# Replacements in a nanobody designed against a HicA family toxin

The target was a type II toxin-antitoxin system HicA family toxin from Mucilaginibacter.

Target sequence: MLTLTTHTLEKLEMLLKTSGYRVRYEKGNFKTGACLLQSSKMIVVNKFSNLESRIQSLVELLRELEIDHKQLDEKQIAFLHQLKQTNLQL

Starting nanobody (VHH), numbered sequentially: QVQLVEYGGGSVQAGGYLRLSCVASGSIYNILVTGWYRQAPGKERELVASIFSDGETEYADSVKGRFTISRDNAKNTVYLQMNSLKPEDTAVYYCAALRLMGRLPTYWGQGTQVTVSS

Folding the sequences together gives this model.
């Protein structure tokens, strides 16, 4: 079970960044999501969303995306496996 | 919703230059990024250059130092200045824009041919 803290959000963001994604926070009327511009992988987070929604969205994205492990350290790989095996209860 | 039209394609000799324009019209507010892509025959479409709403730019390694992307907001136009052109730059060049709305839609132009002869 994930703790809903800014530390958890930071760990999720770092996992995405280390795996090659750019994470951008933007204001607007859109759903947080992945956008693949061919040579640049990008996650766009809705800046109006609250902490819980941000964590939930990034966990869902990390479960969907094929994450390259080559750049991840052992702690990040373990965290990713935890996310894929844990039923998220918020 | 968003229409993109490319201008400025054509034929030049190696070492020449061209300037492409991408003119946007329609519901063009909240565009996060506009980019130039190219597709040579038998190859996948690749990003050439992009410019974000905050002015950040990005270039493919193969064009760094030769191509420059810029934007004129008053004209709703994004430019690609292509200098020191090589035969391998021959491709159809497409403009694309990402809008910060809904499910982050991407809009594409129909493309303009650039041909560089040796």
């Amino acid at each position: 079970m994930l703790t809903l803290t800014t530390h958890t959000l930071e760990k999720l963001e770092m996992l995405l960044k280390t795996s090659g994604y750019r994470v951008r926070y933007e204001k607007g009327n859109f759903k947080t999501g992945a956008c693949l511009l061919q040579s640049s992988k990008m996650i766009v987070v809705n800046k109006f969303s609250n902490l819980e929604s941000r964590i939930q969205s990034l966990v869902e994205l990390l479960r969907e995306l094929e994450i390259d492990h080559k750049q991840l350290d052992e702690k990040q790989i373990a965290f990713l496996h935890q996310l894929k095996q844990t039923n998220l209860q918020l | 919703q968003v229409q993109l039209v490319e201008y400025g394609g054509g034929s030049v000799q190696a070492g020449g230059y061209l300037r492409l324009s991408c003119v946007a019209s329609g519901s063009i507010y909240n565009i996060l990024v506009t980019g130039w892509y190219r597709q040579a025959p038998g190859k996948e479409r690749e990003l050439v250059a992009s410019i974000f709403s905050d002015g950040e730019t990005e270039y493919a390694d193969s064009v760094k130092g030769r191509f420059t992307i810029s934007r004129d907001n008053a004209k709703n136009t994004v430019y690609l200045q292509m200098n020191s052109l090589k035969p391998e730059d021959t491709a159809v060049y497409y403009c694309a824009a990402l809008r910060l709305m809904g499910r982050l839609p991407t809009y594409w132009g129909q493309g303009t041919q650039v041909t560089v002869s040796s």

All structures and effects on binding were computational predictions, not measurements.

## D54Y

Binder D54, in CDR2, formed a salt bridge with target R24. D54Y was predicted to hinder binding, so the starting design remained the parent sequence (the best design so far). The variant could not be placed reliably, perhaps because tyrosine removed the charge pairing.

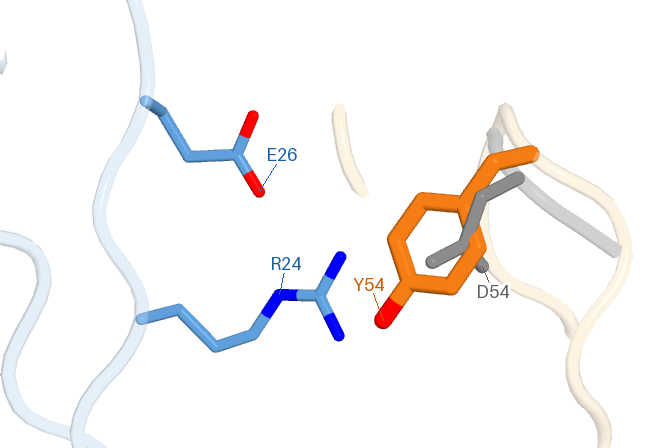
D54Y overlaid on the parent pose, with the old side chain gray, the new one orange and target R24 and E26 blue. These views use one predicted model apiece and draw its polar contacts as dashes; the discussion ignores those that don't recur across predictions.

## L98I and M101Y

In CDR3, L98 rested against target C35, while M101 grazed target N29 and F30. Following L98I and M101Y, the modelled complex was more stable, and both were kept. I98 additionally reached target L37, and Y101 settled against target N29. Closer packing at either site may have helped.

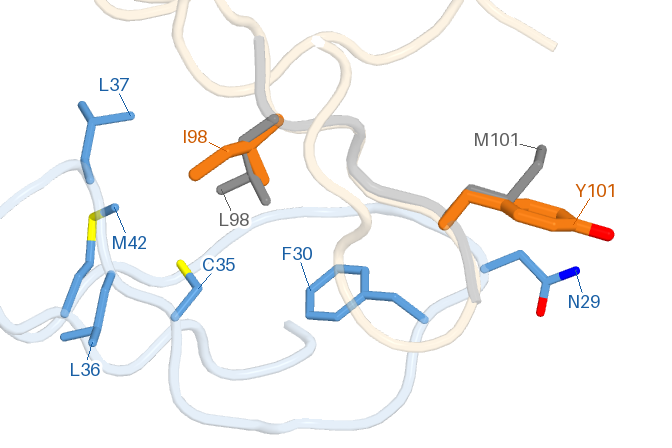
L98I and M101Y with target N29, F30, C35 and L37.

## V33Y and L104F

CDR1 residue V33 contacted target L37, and CDR3 residue L104 lay against target F30, G33, C35 and V44. The V33Y/L104F variant had higher predicted affinity and became the parent sequence. Y33 extended to target M42, and F104 retained leucine's partners. Binder S53 gained a hydrogen bond to target E26, and binder T106 and W108 met target L37. Target K31 lost its backbone hydrogen bond with binder G102, but also the nearby like charge of binder R103. Broader hydrophobic contact plausibly contributed.

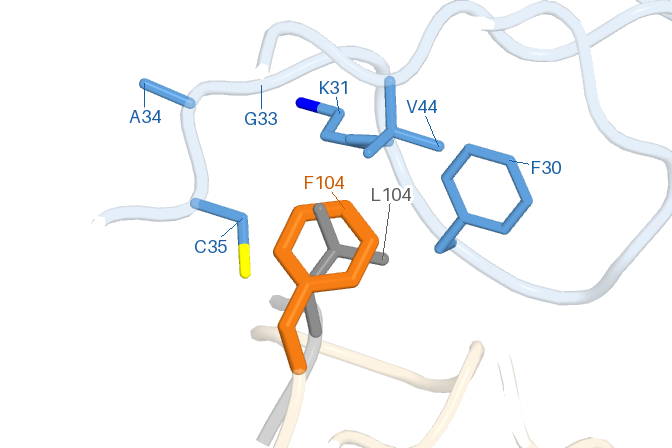
L104F with target F30, G33, C35 and V44.

## Y33V, F52P and Y101R

Binder Y33 touched target L37 and M42, CDR2 residue F52 lay against target R22, R24 and M42, and binder Y101 met target N29. Together, Y33V, F52P and Y101R were predicted to hinder binding severely and were discarded. No reliable pose emerged, possibly because aromatic packing was lost and proline distorted CDR2.

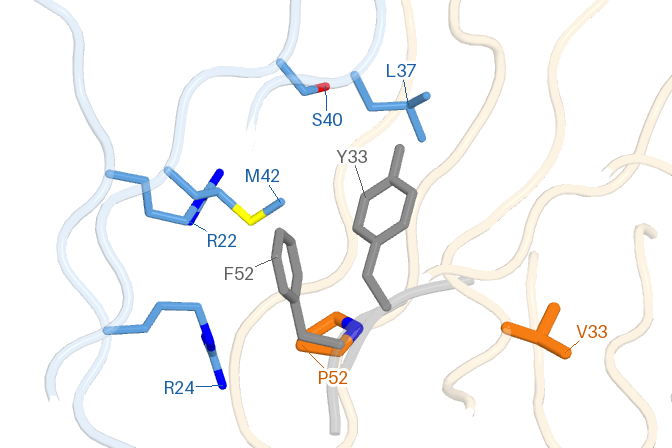
F52P and Y33V overlaid on the parent pose, with target R22, R24, L37 and M42.

## I98L and Y101I

Binder I98 contacted target C35 and L37, and binder Y101 contacted target N29. Following I98L and Y101I, the computed complex was less stable, and neither was kept. L98 lost target L37, I101 only brushed the target, and binder S53 lost its hydrogen bond. The earlier packing gains appeared to be undone.

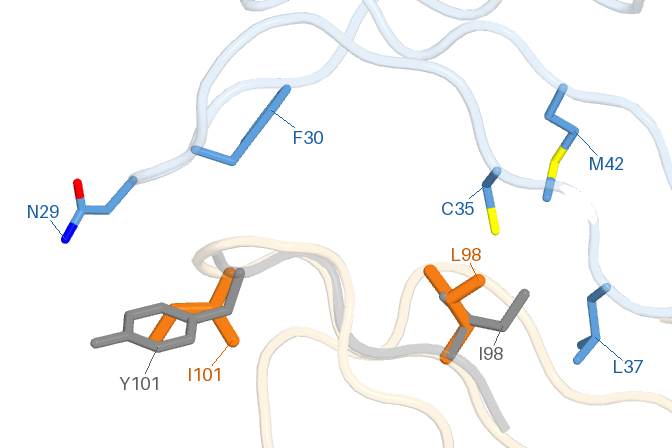
I98L and Y101I with target N29, F30, C35 and L37.

## Y101N and F104M

Binder Y101 leaned on target N29, and binder F104 covered target F30, G33, C35 and V44. The Y101N/F104M variant had lower predicted affinity than the parent sequence and was dropped. M104 kept the same partners and binder L32 gained target V44, but N101 made only marginal contact and binder S53 lost its hydrogen bond. These losses may have outweighed the gain.

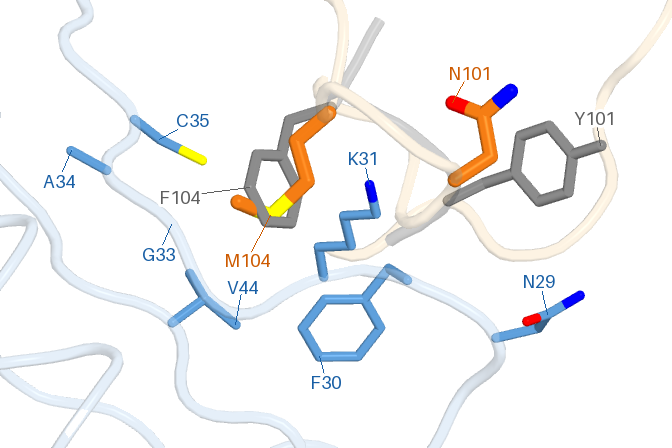
F104M and Y101N with target N29, F30, C35 and V44.

## L32N

CDR1 residue L32 lay against target E26. For this binder, L32N was expected to hinder binding and was not retained. N32 merely skimmed target E26 and K27. Binder L100 gained target V44, but binder Y33, Y37 and F52 lost target L37, Q38 and R22, respectively. Polar asparagine probably supported the surrounding packing less well.

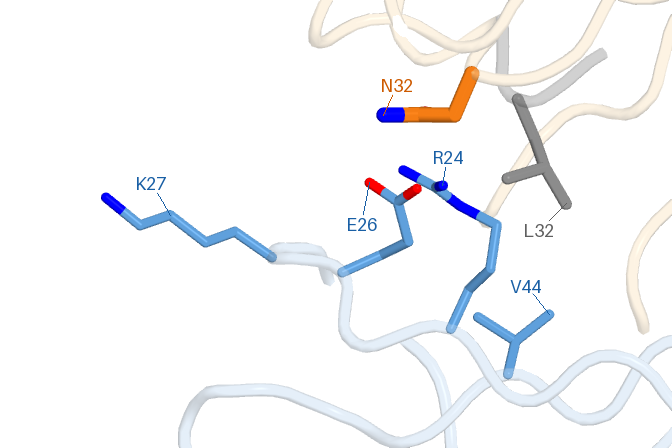
L32N with target E26, K27 and V44.

## Y33R, E56S and L100I

Binder Y33 contacted target L37 and M42, CDR2 residue E56 formed salt bridges with target R22 and R24, and CDR3 residue L100 touched target E26 and F30. Following Y33R, E56S and L100I, the predicted complex was far less stable, and the parent sequence stood. The pose was uncertain. Removing an acid and adding a base likely suited the target's arginine-bearing strand poorly.

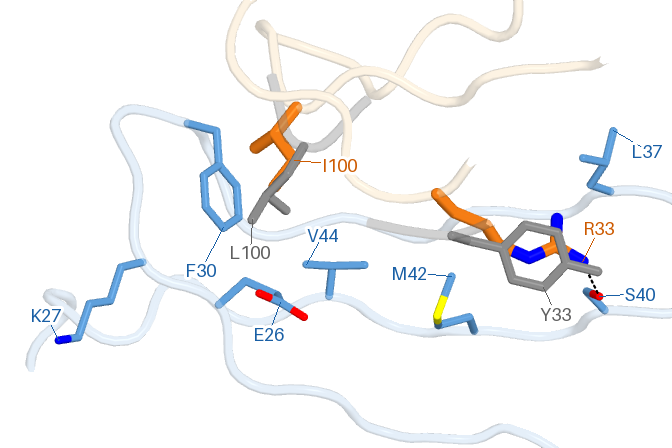
L100I and Y33R with target E26, F30, L37 and M42.

## Y33D, S53P and I98F

Binder Y33 and I98 together covered target C35, L37 and M42, while CDR2 residue S53 hydrogen-bonded to target E26. The Y33D/S53P/I98F variant had much lower computed affinity and was discarded. It lacked a dependable pose. Charge on a hydrophobic surface, backbone restriction by proline or crowding by phenylalanine could each have contributed.

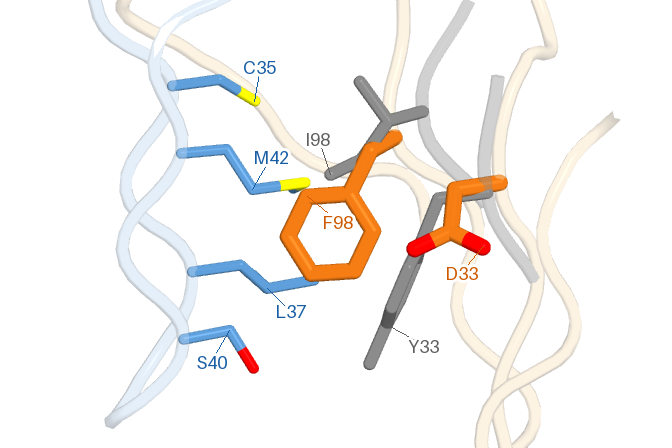
I98F and Y33D overlaid on the parent pose, with target C35, L37 and M42.

## S53Y and A96V

Binder S53 hydrogen-bonded to target E26, and CDR3 residue A96 scarcely reached target L37. S53Y with A96V was predicted to hinder binding, and neither was kept. V96 engaged target L37, but binder T106 lost that contact and Y53 found no consistent partner. The new packing apparently did not offset these losses.

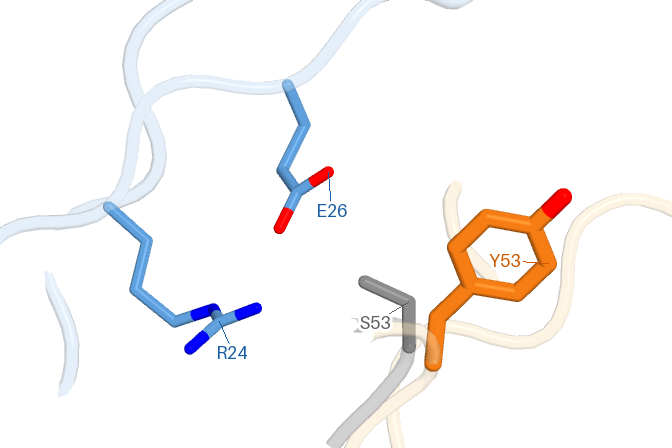
S53Y with target R24 and E26.

## Y29D, F104V and T106V

CDR1 residue Y29 had no persistent target contact. In CDR3, F104 covered target F30, G33, C35 and V44, and T106 touched target L37. Following Y29D, F104V and T106V, the modelled complex was more stable, and all were carried forward.

D29 remained unengaged, V104 lost target G33, and V106 added target C35. Binder L32 reached target V44, and binder G102 regained its backbone bond to target K31. Binder Y33, Y37 and S53 lost target L37, Q38 and E26, respectively, suggesting that those contacts were dispensable. A nonpolar V106 and restored backbone pairing may have helped, although no replacement was tested alone.

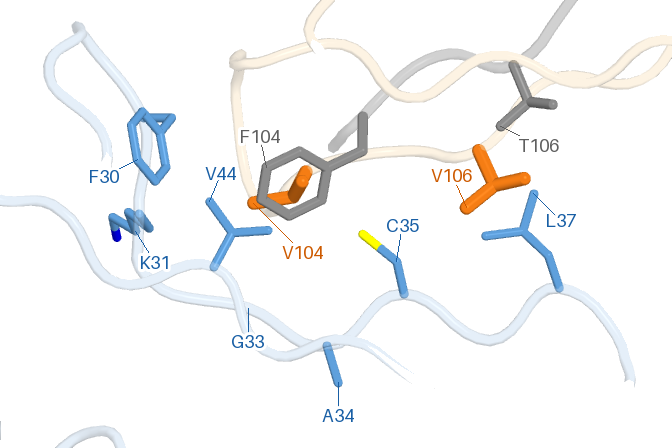
F104V and T106V with target F30, C35, L37 and V44.

## R103Y

CDR3 residue R103 lay along target K31. The R103Y variant had lower predicted affinity than the parent sequence and was dropped. Y103 only grazed target F30 and K31, yet binder L100, G102 and V104 all gained interactions, so the contacts did not clearly explain the result.

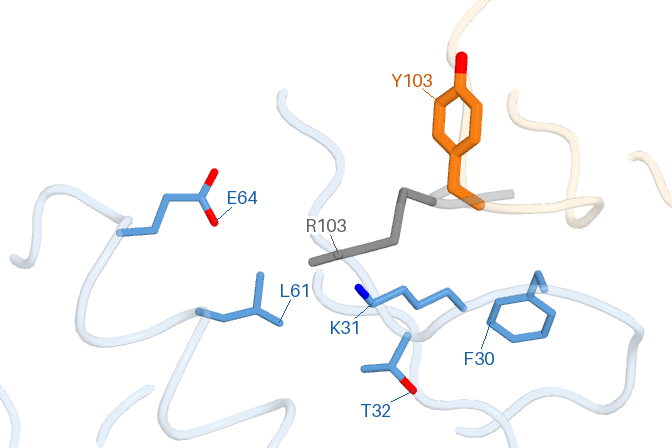
R103Y with target F30, K31, L61 and E64.

## L32I and I98R

Binder L32 touched target E26 and V44, and binder I98 now contacted target C35, L37 and M42. L32I with I98R was predicted to hinder binding greatly, and both were discarded. No trustworthy pose resulted. Placing arginine against a hydrophobic patch was a plausible cause, though L32I may have contributed.

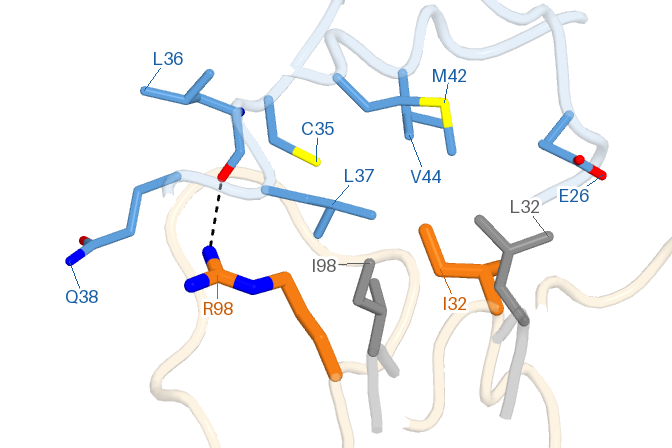
I98R and L32I with target E26, C35, L37, M42 and V44.

## E58L, Y101S and R103G

CDR2 residue E58 formed a salt bridge with target R22, binder Y101 by now only brushed target N29 and F30, and binder R103 contacted target K31. Following E58L, Y101S and R103G, the computed complex was less stable, leaving the parent sequence unchanged. Each new residue made only glancing contact, although binder Y33 and V104 regained target L37 and G33, respectively. Losing the salt bridge and arginine packing probably mattered more.

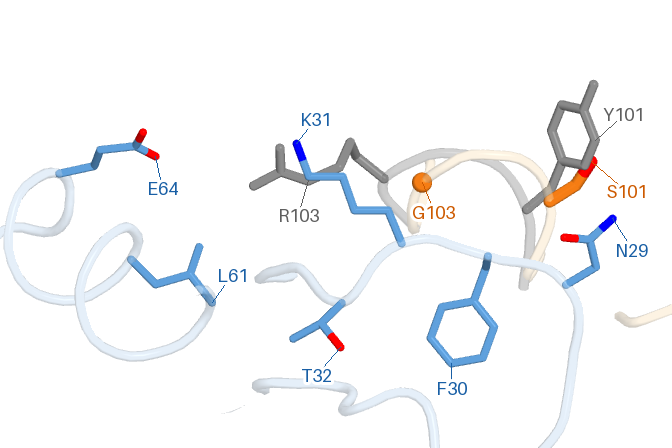
R103G and Y101S with target N29, F30 and K31.

## P105T

CDR3 residue P105 made no sustained target contact. The P105T variant had higher predicted affinity and became the parent sequence. T105 was likewise unengaged, but binder L100 reached target V44, binder V104 reached target G33, and binder G102 added a backbone hydrogen bond to target N29. Replacing proline may have let the loop seat more closely.

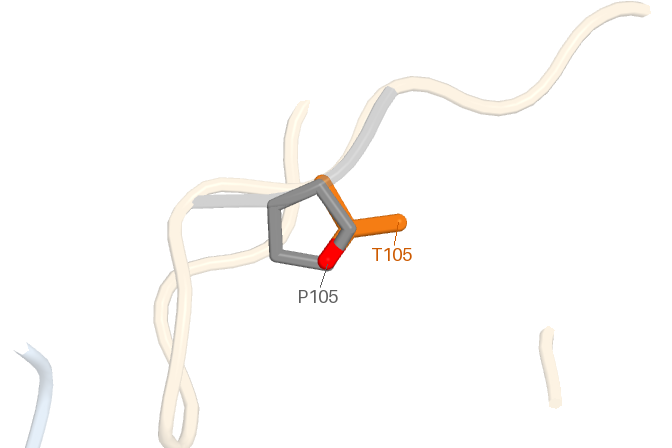
P105T, with no target residue near enough to be drawn.

## Y33E, L100S and V104D

Binder Y33 touched target M42, while binder L100 and V104 together covered target E26, F30, G33, C35 and V44. Y33E, L100S and V104D were jointly expected to hinder binding severely and were dropped. The variant could not be positioned reliably, presumably because polar and charged groups suited this largely hydrophobic surface poorly.

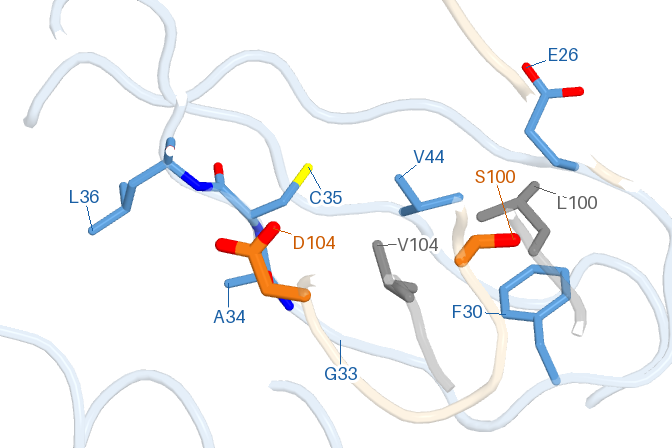
V104D and L100S overlaid on the parent pose, with target E26, F30, C35 and V44.

## L32I and L100D

Binder L32 and L100 both contacted target E26 and V44, with the latter leucine also touching target F30. Following L32I and L100D, the modelled complex was far less stable, and neither was kept. Its pose was unresolved. Aspartate may have sacrificed packing and repelled target E26, but the effect of L32I was never isolated.

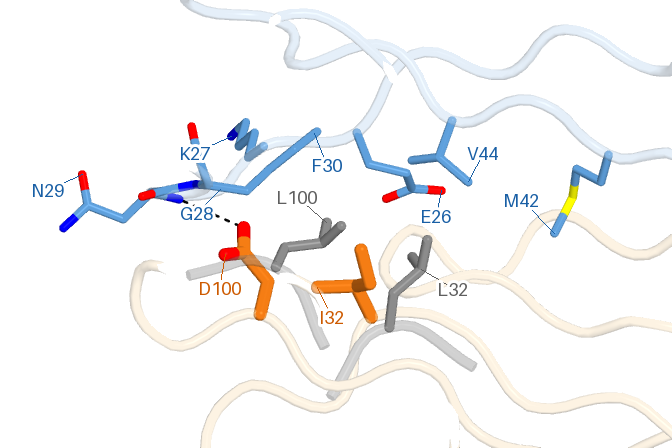
L100D and L32I with target E26, F30 and V44.

## Final design and target preferences

The best design carried Y29D, V33Y, L98I, M101Y, L104V, P105T and T106V. Its predicted binding was far better than that of the starting nanobody, with moderate confidence in the interface.

Final sequence: QVQLVEYGGGSVQAGGYLRLSCVASGSIDNILYTGWYRQAPGKERELVASIFSDGETEYADSVKGRFTISRDNAKNTVYLQMNSLKPEDTAVYYCAAIRLYGRVTVYWGQGTQVTVSS

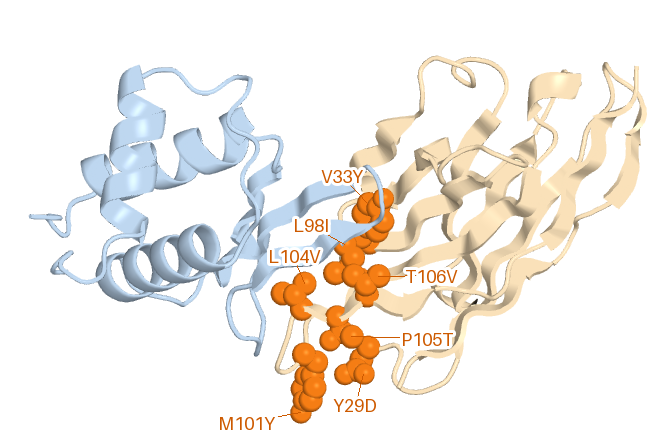
The final complex, with the target pale blue, the binder pale orange and side chains differing from the start as orange spheres.

The predictions favored hydrophobic coverage of target F30 and the strand residues C35, L37, M42 and V44. The binder supplied this through aliphatic L32, I98, L100, V104 and V106, together with aromatic Y33, Y37, F52 and W108. Binder position 104 did not appear to need a ring.

They also favored acidic CDR2 residues facing the target's arginines. Binder E56 paired with target R24 and binder E58 with target R22, and aspartate was preferred to tyrosine at binder position 54. In CDR3, arginine was preferred to tyrosine at 103 and threonine to proline at 105, with the G102 backbone bonded to target N29 and K31.

The predictions disfavored asparagine at binder position 32, and combinations that placed charge at binder positions 33, 98, 100 or 104, or proline at 52 or 53. Those combinations left individual contributions uncertain.